Side-chain swaps in a nanobody against a DsrE family protein

The covered surface of the target, a DsrE family protein from Actinomycetes, consists of two helical stretches and nearby loops, where charged and polar side chains mix with nonpolar ones.

Target sequence: MAAVIERRTWDVLVVLTAPPHTTDALTTVIRLAQAVLARDGSIRIWACGYNTMLTQNSLGETKPADLRGPADPAPTAATLIRRLLTDHKGQLGWIACTACSSERGARDHLPEVRLRSDARLAATIAAARRTVYIGGA

Starting nanobody: EVQLVESGGGLVKPGGSLRLSCAASGFTFSSYAMAWFRQAPGKEREFVSKIGISGRTWYADSVKGRFTISRDNAKNSLYLQMNSLRAEDTAVYYCARLDYAYYPGLNIWGQGTLVTVSS

This is the structural model for those sequences.
Amino acid sequence: MAAVIERRTWDVLVVLTAPPHTTDALTTVIRLAQAVLARDGSIRIWACGYNTMLTQNSLGETKPADLRGPADPAPTAATLIRRLLTDHKGQLGWIACTACSSERGARDHLPEVRLRSDARLAATIAAARRTVYIGGA
Amino acid sequence: EVQLVESGGGLVKPGGSLRLSCAASGFTFSSYAMAWFRQAPGKEREFVSKIGISGRTWYADSVKGRFTISRDNAKNSLYLQMNSLRAEDTAVYYCARLDYAYYPGLNIWGQGTLVTVSS
């Protein structure tokens, strides 16, 4: 196997391990990405743990309608992430951890998402000017 | 009112060149990243090129080396120089102001200008 060398430097890496269903971590990550992108920066998200479930094709485009609220269904996390990746190609990246994906049966990620084994994590960190860890504490 | 008005589209032979322009009004142009997208009939809109507030540029792989994005903040204008045009470049080209809101579908779009590459 060739040496694990990133061919490019990124401004920010987010290592995201915070549980998506019990925190506002996804919102925090999206707002951070937007701030970096607005300043002409580049950013990748390394999704670990249950965050690998956020980019499954099986989530569909919209959430189930809220029977108590407005009729229009909200977009799924997968739809939001895909739109961001499409609109910011070459500047925003989304990486799903292979081991975390396998452990959870997260087998069908959006085509815009890159799968990487944890063997690539150190090189991915080394290729970032700054790394932000957003974890569960 | 925010407005983006594209111009410069037309019919061109393969190998030819076109220069697209986008006149912006209703906002502080220099404060926003600007982009070109395109949409061929029956296909999804696709990213072409982006220029940031610093002047840094990004390109889709399919156009890199052939297209050049630029901006003139004094004239509130965005440009796309398209060289070595191919049939696959045929599309409606849209000027966009990129919006960094949580719901990414809130970009502001122009009405588009048609580019046809045909012998």

Numbering is sequential along each chain, not by an antibody scheme. The binder's CDR2 loop meets target Asp40, its CDR3 loop lies against the helices, and its framework forms salt bridges with target Arg82 and Asp87. All structures and binding outcomes here are computed, not measured. Each step alters the running best, initially the starting nanobody.

Problem 1. What is the net effect of phenylalanine in place of Leu98 in CDR3?

Solution. A gain in predicted binding, and the swap is kept. Leucine only grazes target Asp87 and His88, whereas phenylalanine rests against His88, plausibly because a flat ring suits that neighbor. Binder Tyr100 also replaces binder Lys50 as a hydrogen-bond partner of that histidine.

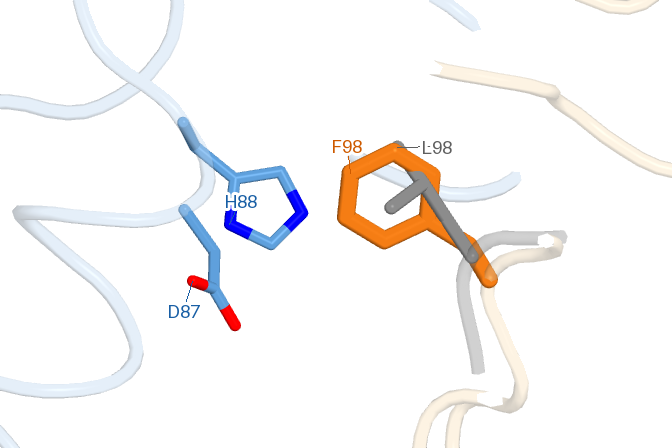
Phenylalanine (orange) in place of Leu98 (gray), with target Asp87 and His88 (blue). Dashes in these pictures mark polar contacts in a single prediction; the text follows the consensus of the predictions, so the two can differ.

Problem 2. Does the binder attach better with asparagine in place of Ser54, histidine in place of Trp58 and asparagine in place of Pro104?

Solution. No, it is predicted to attach far less well. In the running best, Ser54 hydrogen-bonds to target Asp40, Trp58 covers target Asp40, Gly90 and Gln91, and Pro104 meets target Leu80 and Leu84. The variant cannot be placed reliably, and no single swap can be blamed.

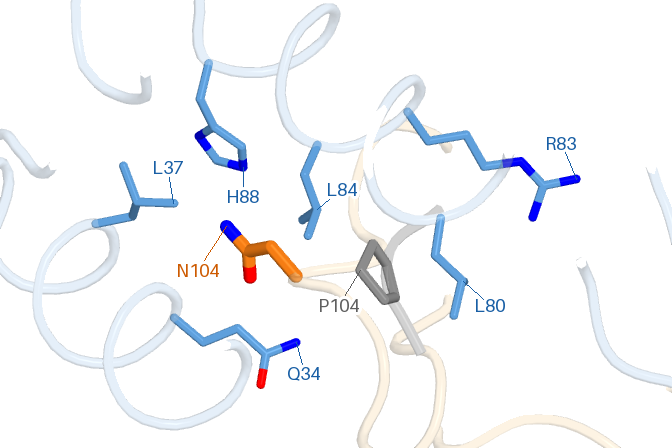
Asparagine in place of Pro104, with target Leu80, Arg83 and Leu84.

Problem 3. What is the verdict on valine in place of Ile53 in CDR2?

Solution. Indifferent: predicted binding hardly changes, so isoleucine stays. Both residues hydrogen-bond to target Asp40 through their backbone, which probably explains why a shorter side chain matters little.

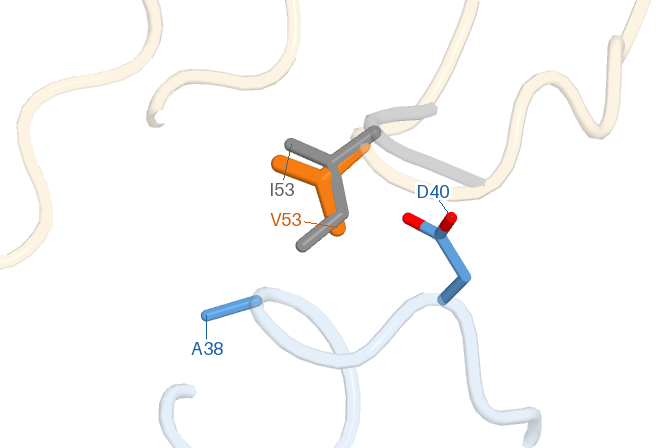
Valine in place of Ile53, with target Ala38 and Asp40.

Problem 4. Can one order histidine in place of Gly52, asparagine in place of Ile53 and tyrosine in place of Phe98 without fear of losing binding?

Solution. No, predicted binding drops steeply. The original residues lie by target Asp40 and His88. Crowding there is conceivable, but without a trustworthy model of the new complex the cause remains open.

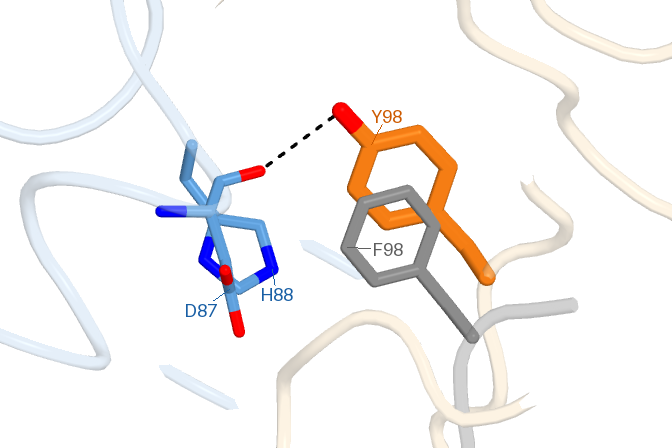
Tyrosine in place of Phe98, with target Asp87 and His88.

Problem 5. Would isoleucine in place of Tyr102 and leucine in place of Tyr103, both in CDR3, disrupt binding?

Solution. No, they enhance predicted binding, and both carry forward. Ile102 makes a backbone hydrogen bond to target Gln34, which Tyr102 only brushes. Leu103 gives up packing against target Pro75 and Leu80, while binder Lys50 settles against target His88. The gains may outweigh the loss, though neither swap is tested alone.

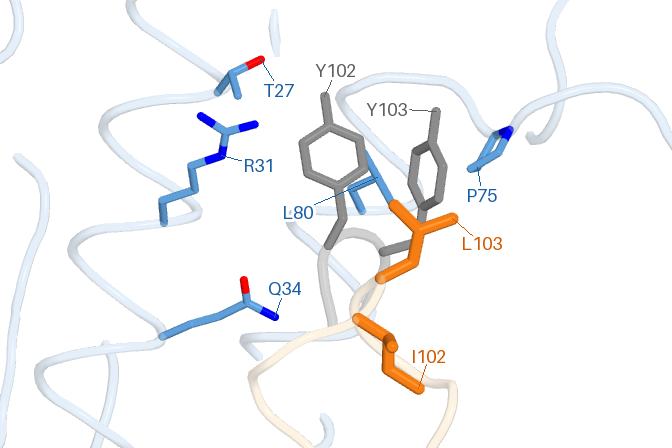
Isoleucine and leucine in place of Tyr102 and Tyr103, with target Arg31, Gln34, Pro75 and Leu80.

Problem 6. Could isoleucine in place of Arg56 and phenylalanine in place of Leu103 cost the binder some grip?

Solution. Yes, the modelled grip loosens. Phe103 gains contact with target Ile30 and Arg31, but position 56 loses its salt bridge to target Asp11 and its hydrogen bond to the backbone of target Asp40. Those polar links may be worth more than the new packing.

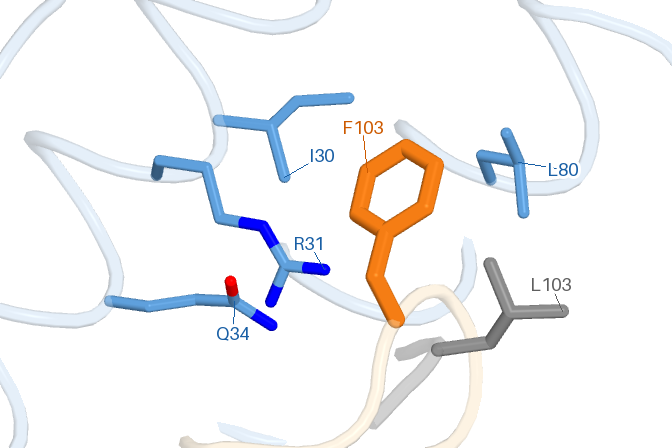
Phenylalanine in place of Leu103, with target Ile30, Arg31 and Gln34.

Problem 7. What is the net effect of tyrosine in place of Arg56 in CDR2?

Solution. A large loss in predicted binding. Tyrosine lies against target Ile5 and Asp40 but replaces neither of arginine's polar links. This acidic patch appears to prefer a positive charge, despite target Arg8 nearby.

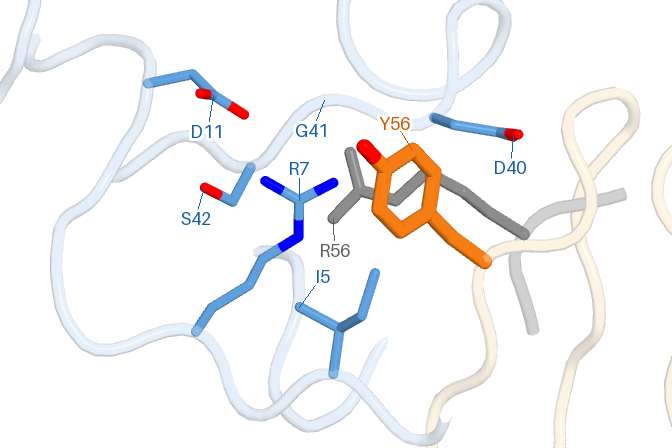
Tyrosine in place of Arg56, with target Ile5, Asp11 and Asp40.

Problem 8. Does the binder attach better with arginine in place of Tyr100 in CDR3?

Solution. No, its computed attachment is far weaker. Tyrosine spans target Gln34, Leu37, Ala38 and His88 and hydrogen-bonds to the histidine. Arginine retains only Ala38, and binder Arg56 loses its salt bridge too. A flexible, charged chain seems a poor substitute for the ring.

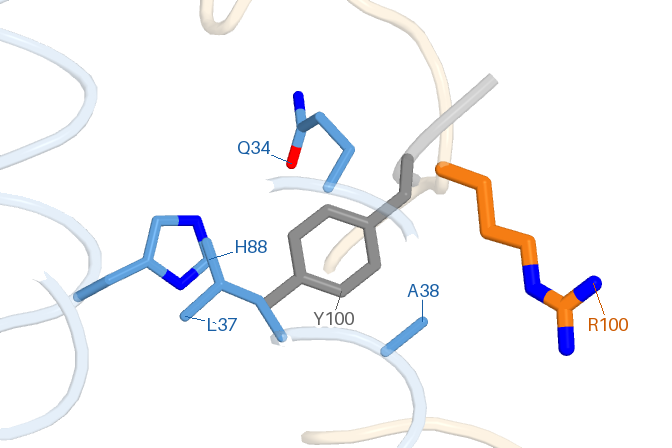
Arginine in place of Tyr100, with target Gln34, Leu37, Ala38 and His88.

Problem 9. What is the verdict on leucine in place of Tyr100?

Solution. Unfavorable: much weaker predicted binding. Leucine touches target Gln34, Ala35 and Ala38 but misses Leu37 and His88. Hydrophobicity alone is apparently insufficient without tyrosine's reach and hydroxyl group.

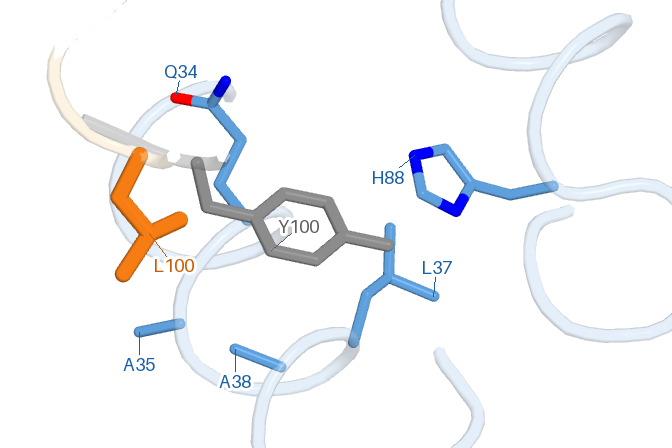
Leucine in place of Tyr100, with target Gln34, Ala35, Leu37, Ala38 and His88.

Problem 10. Can one safely order proline in place of Thr28, leucine in place of Phe98 and leucine in place of Pro104?

Solution. No, binding is expected to fall sharply. Position 28, in CDR1, has no lasting target contact either way. Leu98 loses the packing against target His88, and position 104 trades target Leu80 and Leu84 for Pro75. Step 1 suggests that losing phenylalanine is part of the cost.

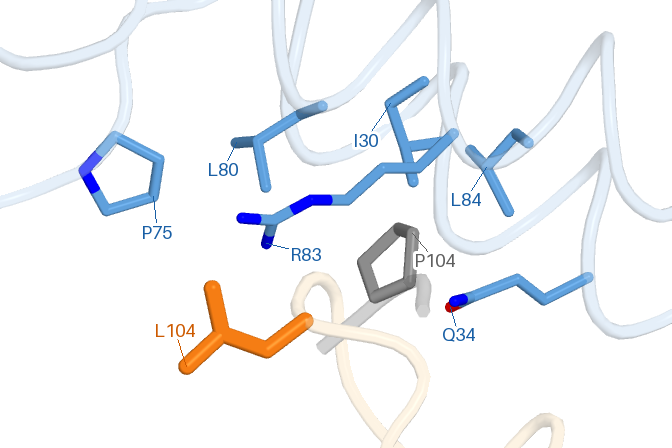
Leucine in place of Pro104, with target Pro75, Leu80 and Leu84.

Problem 11. Would arginine in place of Phe98 disrupt binding?

Solution. Yes, predicted binding is severely disrupted. Arginine gains a salt bridge to target Asp87 and hydrogen bonds to that residue's backbone and to target His88. However, the ring's packing on His88 disappears, as does the bridge from binder Arg56 to target Asp11. The new polar contacts seemingly cannot compensate.

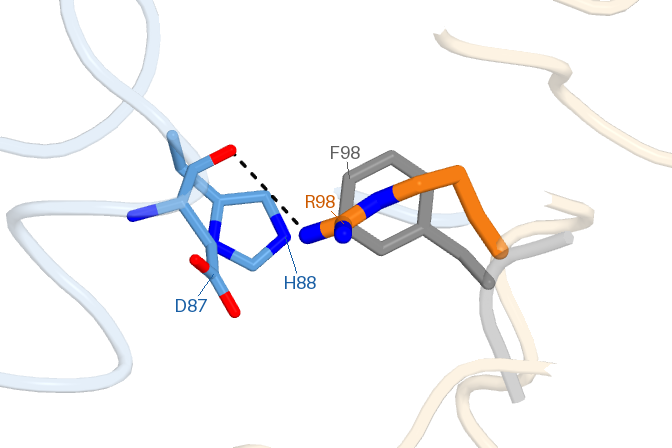
Arginine in place of Phe98, with target Asp87 and His88.

Problem 12. Could isoleucine in place of Phe98 cost some grip?

Solution. Yes, the predicted grip loosens greatly. Isoleucine scarcely reaches target His88, and binder Tyr100 shifts its hydrogen bond from that histidine to the backbone of target Leu37. A branched chain probably cannot reproduce phenylalanine's broad face.

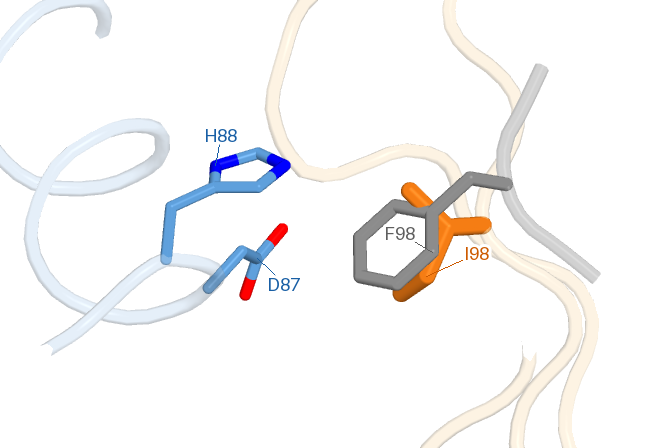
Isoleucine in place of Phe98, with target Asp87 and His88.

Problem 13. What is the net effect of asparagine in place of Gly52, lysine in place of Arg56 and methionine in place of Tyr100?

Solution. A large loss in computed binding. No dependable arrangement of the complex emerges, so the new contacts are unknown. The swaps remove the side chains that bond to target Asp11 and His88 and add bulk near target Asp40, but their effects cannot be separated.

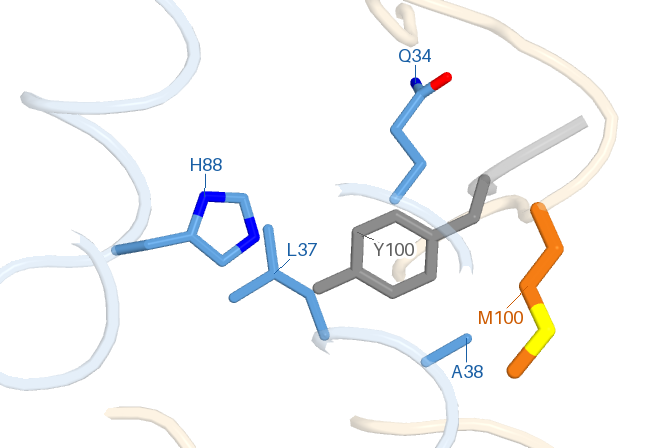
Methionine in place of Tyr100, overlaid on the running best's pose, with target Gln34, Leu37, Ala38 and His88.

Problem 14. Does the binder attach better with arginine in place of Ile53, lysine in place of Ala101 and tyrosine in place of Leu103?

Solution. Yes, it is predicted to attach better, and it becomes the running best. Arg53 keeps the backbone bond to target Asp40, and Lys101, like alanine, finds no consistent partner. Where leucine only skims target Gln34, Tyr103 nestles against target Ile30, Gln34, Leu80 and Leu84 and hydrogen-bonds to the Leu80 backbone. That fit is a plausible explanation, but the credit belongs to the swaps together.

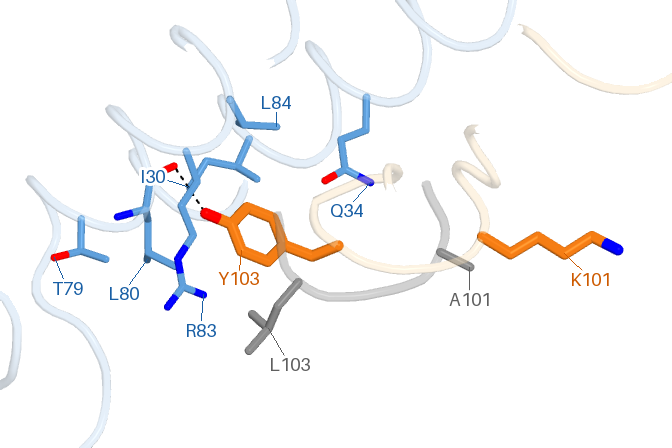
Lysine and tyrosine in place of Ala101 and Leu103, with target Ile30, Gln34, Leu80 and Leu84.

Problem 15. What is the verdict on histidine in place of Trp58 in CDR2?

Solution. Unfavorable: far weaker modelled binding. Tryptophan stretches across target Asp40, Gly90 and Gln91, while histidine engages only Gln91. Its new hydrogen bond there apparently cannot repay the lost coverage.

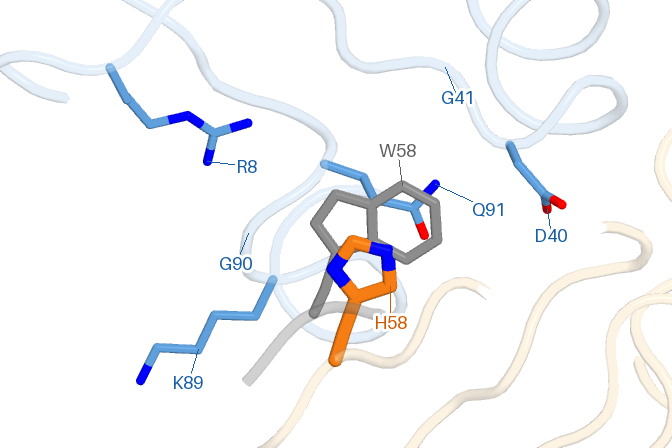
Histidine in place of Trp58, with target Asp40, Gly90 and Gln91.

Problem 16. Can one order alanine in place of Ser54, proline in place of Phe98 and leucine in place of Tyr100 without risking binding?

Solution. No, predicted binding drops heavily. The swaps remove a hydroxyl that bonds to target Asp40 and both rings that meet target His88. The variant's position on the target is uncertain, although the outcome agrees with step 9.

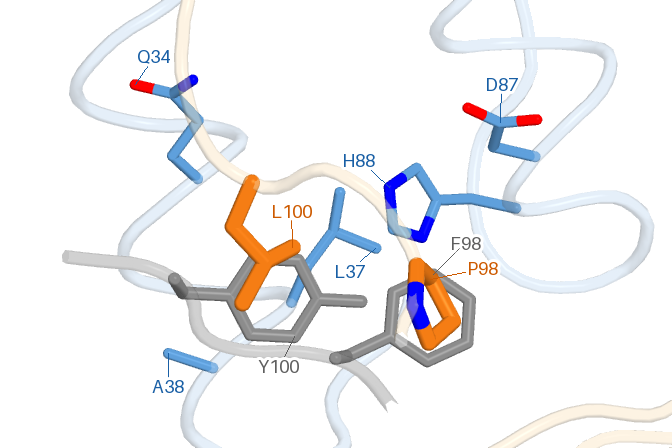
Proline and leucine in place of Phe98 and Tyr100, with target Gln34, Leu37, Asp87 and His88.

The best design overall comes from step 14 and is predicted to bind far better than the start. It carries Arg53, Phe98, Lys101 and Ile102, with position 103 back at tyrosine.

Final sequence: EVQLVESGGGLVKPGGSLRLSCAASGFTFSSYAMAWFRQAPGKEREFVSKIGRSGRTWYADSVKGRFTISRDNAKNSLYLQMNSLRAEDTAVYYCARFDYKIYPGLNIWGQGTLVTVSS

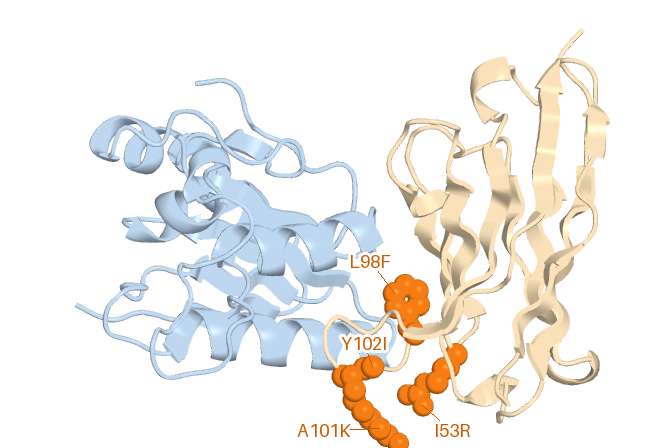
The final complex, with the target pale blue, the binder pale orange and side chains that differ from the start as orange spheres.

The predictions favor aromatic rings around target His88: phenylalanine at binder position 98 and tyrosine at 100, which also covers the helix from target Gln34 to Ala38. In CDR2 they favor Arg56, paired with target Asp11, and the broad Trp58 across the target's loops. Binder Ser54, Ile102, Tyr103 and Pro104 belong to the favored interface too, though their support comes only from combined swaps. Binder position 53 bonds through its backbone and accepts some variety.

The predictions argue against aliphatic or charged replacements at binder positions 98 and 100, an uncharged residue at 56 and a smaller ring at 58, even when the swap brings a new hydrogen bond or salt bridge.